A tryptophan on a β-strand marks the binding site of the target, a DUF4176 domain-containing protein from Enterobacterales. It lies among hydrophobic residues bordered by acidic loops and helices.

Target sequence: MRIKEKDGALIDVYAVYWINGKLYFYGLIKDYGLSAFDVDEVKVVDSSMSGEFIFFEDGVFFKPLIAEGLLDDLIEEDLESYRRFIEILKEKEKEKEKEKIDPDFY

Starting minibinder, with 90 residues and three helices: SANMSPSERRAFNREVKAARKSNRRGRFGEPSEANLIIAPKFQRFRELVARAAGVDDPDEVEVVALNAELQAGFQEILDLVVKLQEELAQ

Predicted complex (target, then binder):
């Protein structure tokens, strides 16, 4: 899932949740971690929920955020948790590339 | 948002985190017109989540079916958000 800020910046979204009848996103900011975005301040440019997401409290979260306890640490800018999350994303990207490789292509 | 300084972003993130953990209505932001229009879909989604949480020791078939229903329900909410953003931007 991907959103666009008013300045045109594209942000990858790893959680969607509700507070007080209002929708928020957790988006990845490079070299920072997860930041909250108000749905009314951004434009959704890709609404698809690709990858493994789970339901947690009043929202839907990318499974590693909950299963590995990374969510709160990424919000609090914990560097080790940020590095772990980037490692997970790189592993998921490599798995997708292996699935795209046609075994009959040489 | 894009205009926040690093310190303003941290403060905002802490407020949202605290509101999310407290699950307190009326303490954080007022819903937009778009959010109020999607509220019945969100209520339906919460009912789906509650039913899924009430399933005791589900087998593999039940887990797959519950997850598919929940994913479809939430995807409907996201698609509605996109539609309303487009209509209200006019």
């Amino acid at each position: 899932m991907r959103i666009k800020e008013k300045d045109g910046a594209l942000i990858d979204v790893y959680a969607v949740y509700w507070i007080n009848g209002k929708l928020y996103f957790y988006g990845l900011i490079k070299d920072y971690g997860l930041s909250a975005f108000d749905v009314d301040e951004v434009k959704v440019v890709d609404s698809s929920m690709s990858g493994e997401f789970i339901f947690f409290e009043d929202g839907v979260f990318f499974k590693p955020l909950i299963a590995e306890g990374l969510l709160d640490d990424l919000i609090e800018e914990d560097l080790e948790s940020y590095r772990r999350f980037i490692e997970i994303l790189k592993e998921k990207e490599k798995e997708k590339e292996k699935e795209k490789i046609d075994p009959d292509f040489y | 948002s894009a205009n926040m300084s690093p310190s303003e972003r941290r403060a905002f993130n802490r407020e949202v985190k605290a509101a999310r953990k407290s699950n307190r209505r009326g303490r954080f932001g007022e819903p937009s017109e778009a959010n109020l229009i999607i509220a019945p879909k969100f209520q339906r989604f919460r009912e789906l989540v509650a039913r899924a949480a009430g399933v005791d020791d589900p087998d593999e078939v039940e887990v797959v079916a519950l997850n598919a229903e929940l994913q479809a329900g939430f995807q409907e909410i996201l698609d509605l958000v996109v539609k309303l953003q487009e209509e209200l931007a006019q």

All structures and effects on binding were computed, not measured, and reflect a model's assessment of each interface. Each mutant was made from and compared with the working design, the best so far. Mutated residues are the binder's, and their contact partners are the target's.

## Mutant 1

R27->D changed a loop and A34->I helix 2, at positions lacking stable target contact. The predicted effect was strongly positive, and both mutations were kept. I34 only grazed D40, while binder F28 gained a backbone hydrogen bond to K22. The loop may have settled better, although these contacts hardly explain so large a gain.

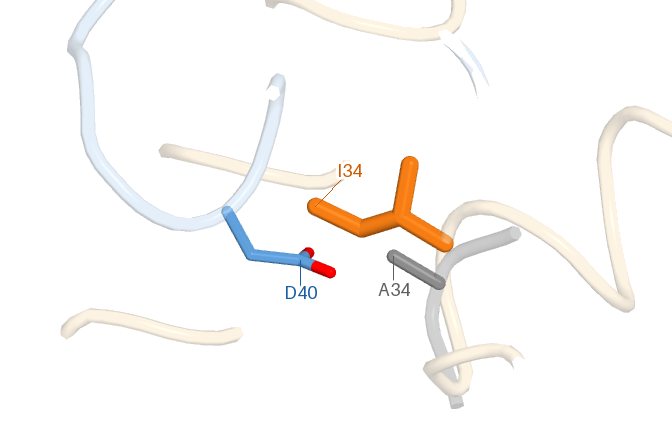
A34->I beside target D40, with the old side chain gray, the new one orange and the target blue. Each close-up shows one of several predicted models, with close polar atoms joined by dashes; the text follows the consensus of the predictions, so the two can differ.

## Mutant 2

S1->V altered the N-terminus, which brushed E5, and V49->Y a helix 2 residue resting on F55. The modelled interface deteriorated. Both positions kept their partners and binder R9 lost I29, leaving the cause unclear.

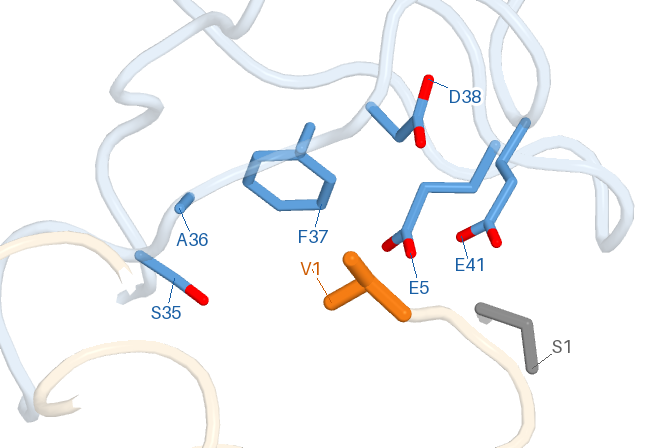
S1->V with target E5, S35, A36 and F37.

## Mutant 3

R20->H and K21->R in helix 1 accompanied F74->Q in helix 3. R20 had formed salt bridges with E57 and D72, K21 had paired with D72, and F74 had contacted V16, M49 and V60. The combination was computed to be unfavorable. R21 retained its bridge, but H20 made neither and Q74 lost V16, suggesting costs in both charge pairing and hydrophobic burial.

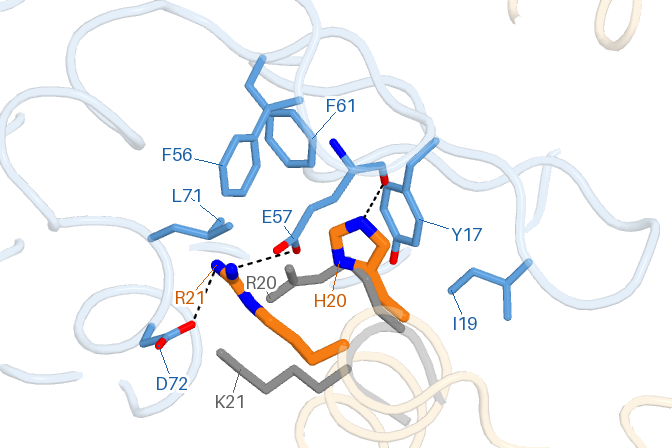
R20->H and K21->R with target Y17, E57, F61 and D72.

## Mutant 4

E30->D shortened a loop residue skimming K22, and I38->A a helix 2 residue lying against W18. This was predicted to be severely damaging. Both contacts persisted, though alanine probably covered less of the tryptophan; neither mutation was tested alone.

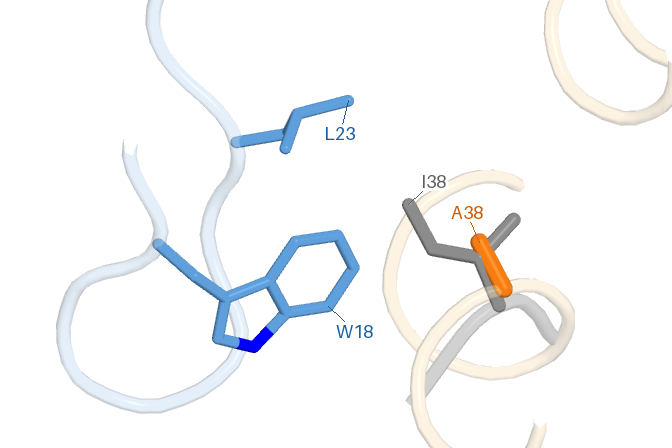
I38->A with target W18 and L23.

## Mutant 5

R46->N replaced helix 2's salt-bridge partner for D58, and L78->N a helix 3 leucine touching M1, V16 and M49. The predicted effect was negative. N46 scarcely reached D58, and N78 exchanged V16 and M49 for a hydrogen bond to the S47 backbone, probably poor compensation for the lost charge and packing.

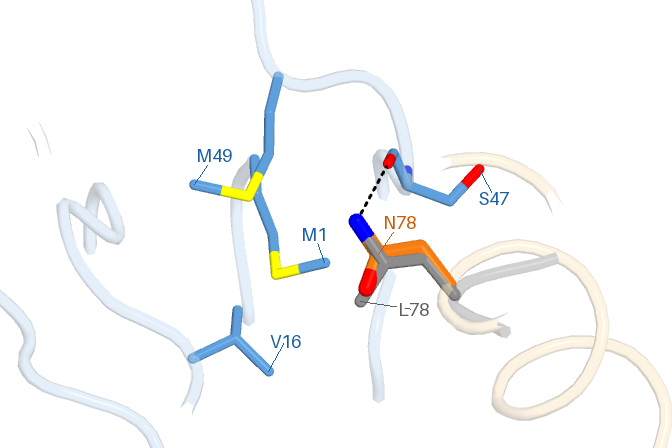
L78->N with target M1, V16, S47 and M49.

## Mutant 6

R10->M removed a helix 1 charge paired with E77, and D27->I changed a loop residue with no regular partner. The pair was predicted to be tolerated, without gain, and was not kept. M10 still lay against E77 and I27 brushed N20, so that salt bridge appeared dispensable.

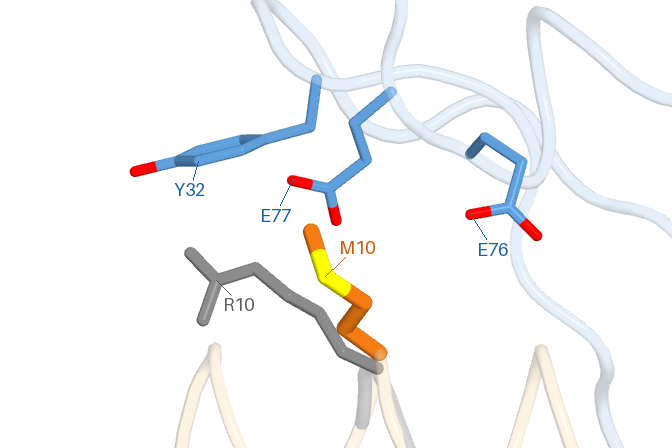
R10->M with target Y32, E76 and E77.

## Mutant 7

E30->M, at the fringe of K22, came with F45->D in helix 2, where the ring had contacted F55 and V60. The modelled interface held roughly level, and the working design stayed. D45 lost both partners, but binder Q71 gained contacts with M49 and G51, possibly offsetting the loss.

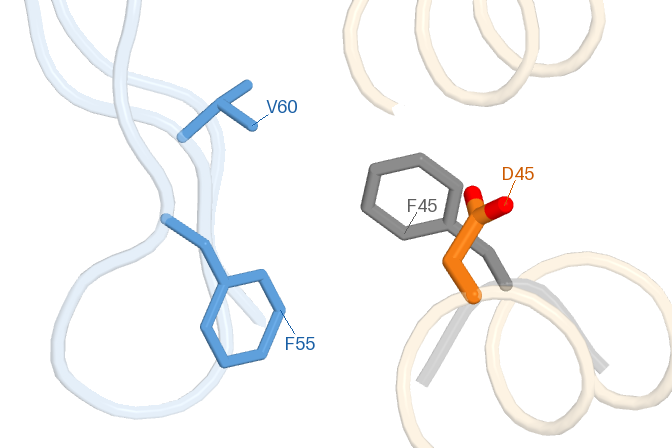
F45->D with target F55 and V60.

## Mutant 8

F28->Y changed a loop residue touching K22 and Y24, V49->L one on F55, and L78->V one against M1, V16 and M49. Together they were computed to be unfavorable. Y28 shifted to N20, L49 kept F55, and V78 lost V16 and M49. Either the displaced ring or valine's shorter reach could have been responsible.

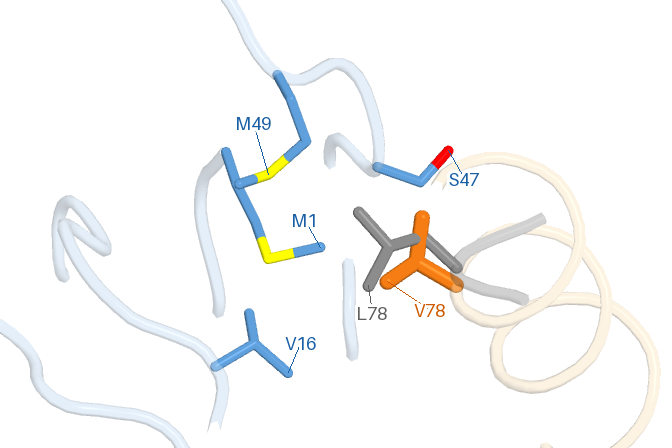
L78->V with target M1, V16, S47 and M49.

## Mutant 9

N35->D and F42->L both lay in helix 2, where N35 had touched K22 and the L23 backbone, and F42 had touched W18 and D58. The modelled interface improved, and this became the working design. D35 added a salt bridge to K22, while L42 kept W18. The new charge pair may have outweighed repulsion from nearby target D40, though the leucine may also have contributed.

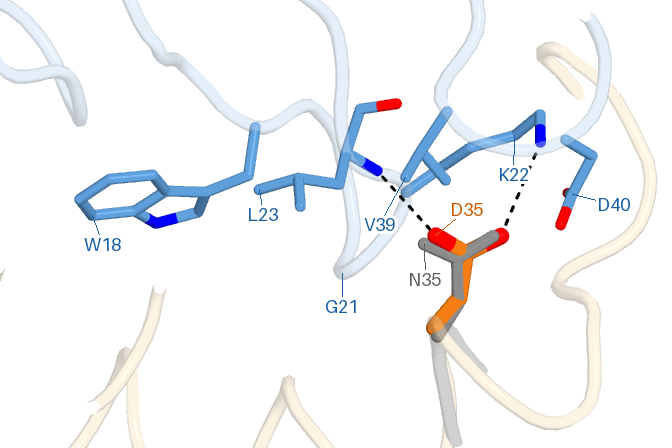
N35->D with target K22, L23 and D40.

## Mutant 10

L42->H and F45->Y added polarity where leucine had met W18 and phenylalanine F55 and V60. The predicted effect was negative. Those contacts survived and H42 hydrogen-bonded to D58, but binder I34, V61 and V63 lost their packing, hinting at a poorer fit elsewhere.

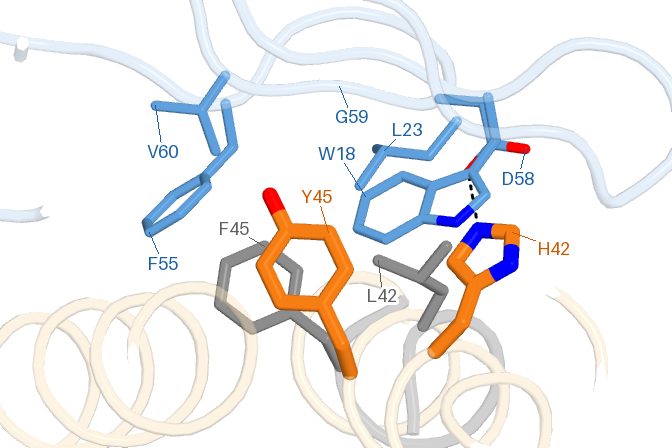
L42->H and F45->Y with target W18, F55, D58 and V60.

## Mutant 11

F12->I altered a helix 1 contact with A36, and Q85->D a helix 3 residue hydrogen-bonded to the backbone of V39, V42 and V44. The pair was predicted to be highly damaging, and the binder could not be placed reliably. Aspartate is shorter and lacks glutamine's donor group, a plausible but unisolated cause.

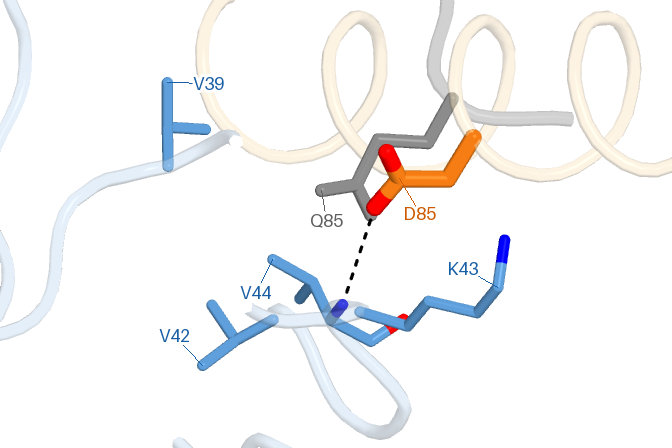
Q85->D with target V39, V42, K43 and V44.

## Mutant 12

R20->H, R46->K and L78->Y changed, respectively, the partners of E57 and D72, of D58, and of M1, V16 and M49. The modelled interface deteriorated sharply. No dependable binding arrangement emerged, so lost charge pairing and crowding by tyrosine remain conjectures.

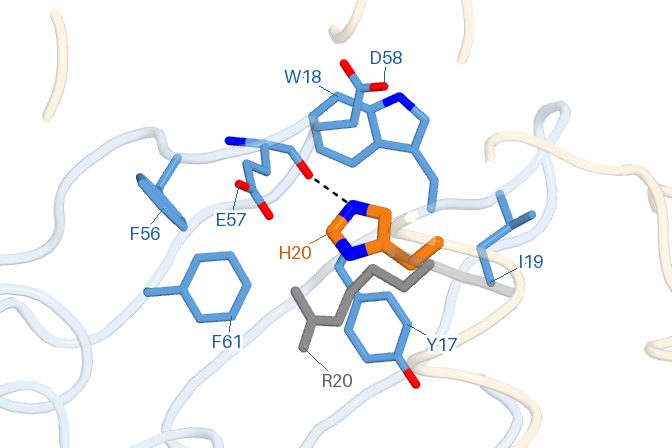
R20->H with target Y17, I19, E57 and F61.

## Mutant 13

R20->Y replaced the arginine bonded to Y26, E57 and D72, while L78->N revisited the leucine on M1, V16 and M49. The predicted effect was strongly negative. Y20 lay against Y17 and F61 without salt bridges, and N78 again turned to S47. Aromatic packing and backbone hydrogen bonds apparently could not replace what was lost.

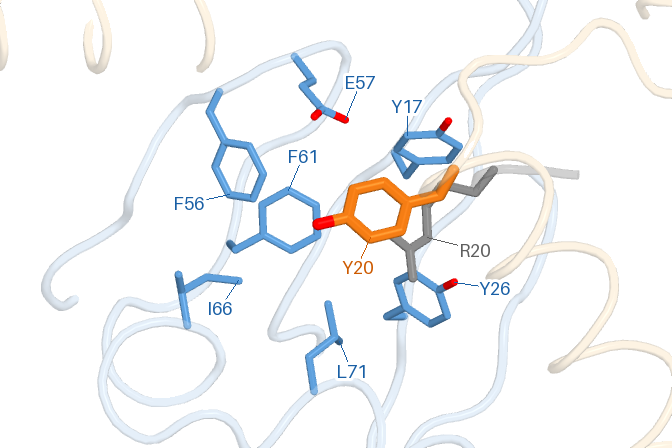
R20->Y with target Y17, Y26, E57 and F61.

## Mutant 14

E30->Q neutralized the residue grazing K22, and Q75->S shortened a helix 3 side chain hydrogen-bonded to the S47 and M49 backbone. This was computed to be very unfavorable. S75 made no lasting contact, and binder V61, V63 and V64 let go of F55 and F56. These losses together may explain the decline.

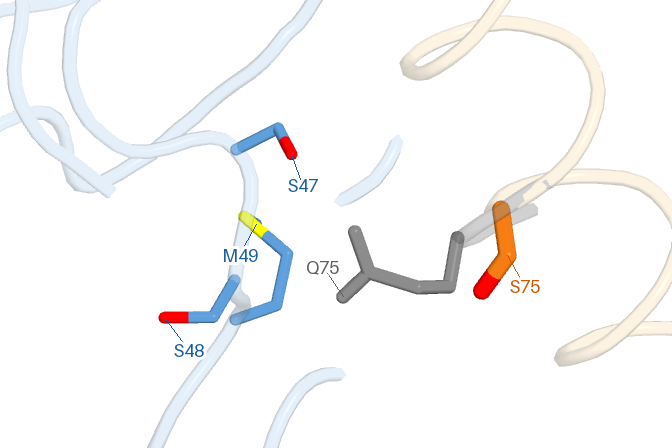
Q75->S with target S47, S48 and M49.

## Mutant 15

G29->N changed a loop glycine near K22, and F74->D a ring nestled among V16, W18, M49 and V60. The modelled interface deteriorated greatly. N29 reached Y24, but D74 retained only V60. A carboxylate in this hydrophobic patch was probably costly, although losing glycine's flexibility could also have mattered.

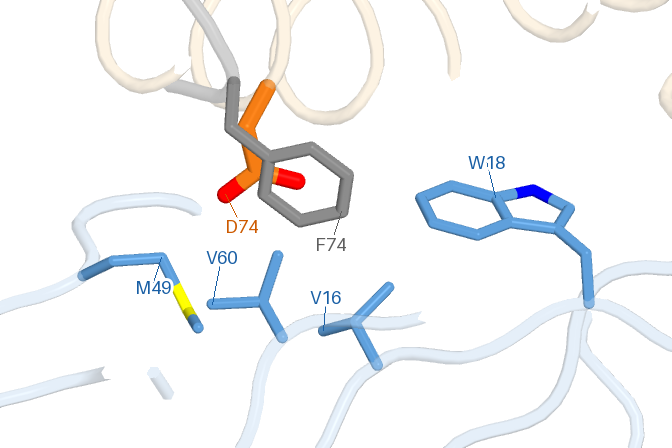
F74->D with target V16, W18, M49 and V60.

## Mutant 16

L42->R altered a contact with W18, and V64->L a loop residue whose backbone paired with that of F55. The computed effect was about neutral, and neither was retained. R42 kept W18 and bridged to D58, while binder L64 and L66 lacked the earlier backbone bonds, perhaps cancelling the gain.

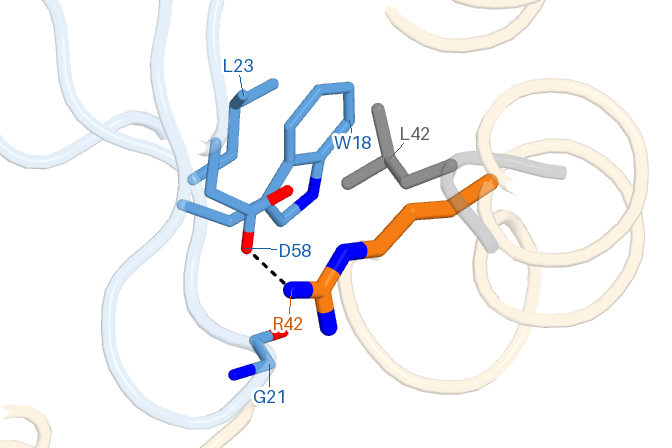
L42->R with target W18, L23 and D58.

## Mutant 17

N13->D in helix 1 and A65->F in a loop joined Q75->S. N13 had hydrogen-bonded to S35 and A36, A65 had skimmed F53 and I54, and Q75 had bonded to S47 and M49. The set was predicted to be advantageous and was carried forward. D13 added a hydrogen bond to Y32, and F65 settled against I54 and K63. Since S75 only brushed M49 and also appeared in mutant 14, the other two mutations more likely supplied the benefit.

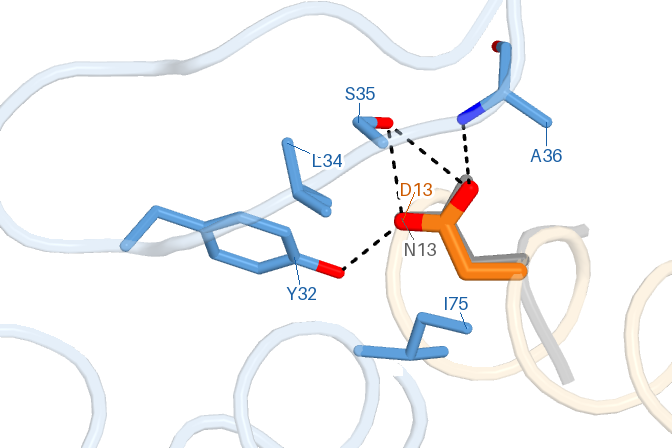
N13->D with target Y32, S35 and A36.

## Mutant 18

V63->K changed a loop residue on F56, and V81->N a helix 3 residue loosely touching L23, V39 and V44. The predicted effect was negative. K63 added I66 and N81 pressed against L23, but binder I34 lost V39 and binder D35 its bond to L23, suggesting that helix 2 was disturbed.

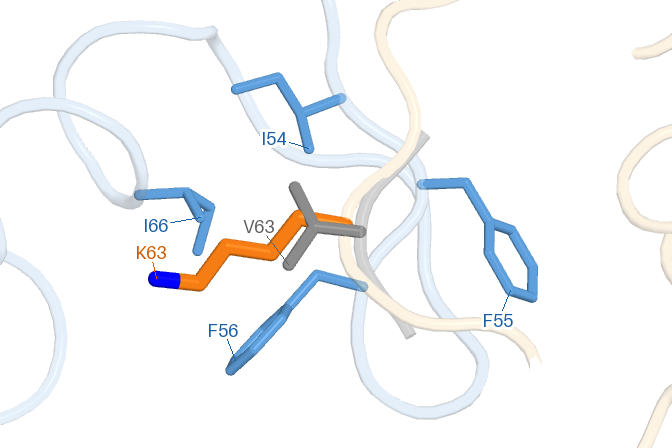
V63->K with target I54, F55, F56 and I66.

## What the predictions favor

Mutant 17 was the best design overall, with predicted binding far better than the start's. It carried N13->D, R27->D, A34->I, N35->D, F42->L, A65->F and Q75->S.

Final sequence: SANMSPSERRAFDREVKAARKSNRRGDFGEPSEIDLIIAPKLQRFRELVARAAGVDDPDEVEVVFLNAELQAGFSEILDLVVKLQEELAQ

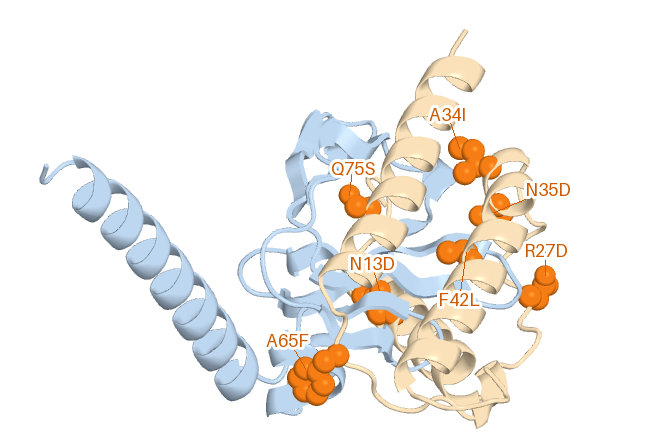
The final complex, with the target pale blue, the binder pale orange and side chains that differ from the start as orange spheres.

Because mutations came in groups, preferences at single positions are inferences. The predictions favor arginine at binder position 20, facing target E57 and D72, and probably at 46, facing D58. They favor hydrophobic side chains at 74 and 78 against target V16 and M49, isoleucine at 38 near W18, and glutamine at 85 to reach the target backbone. Aspartates at 13 and 35 and phenylalanine at 65 added contacts in improved designs, and the binder loop around 65 paired its backbone with target F53 and F55.

Binder positions 10, 42 and 45 accepted some very different side chains. The changes to avoid, on these predictions, are replacing R20, shortening I38 or Q85, and putting polar or smaller residues at F74 and L78.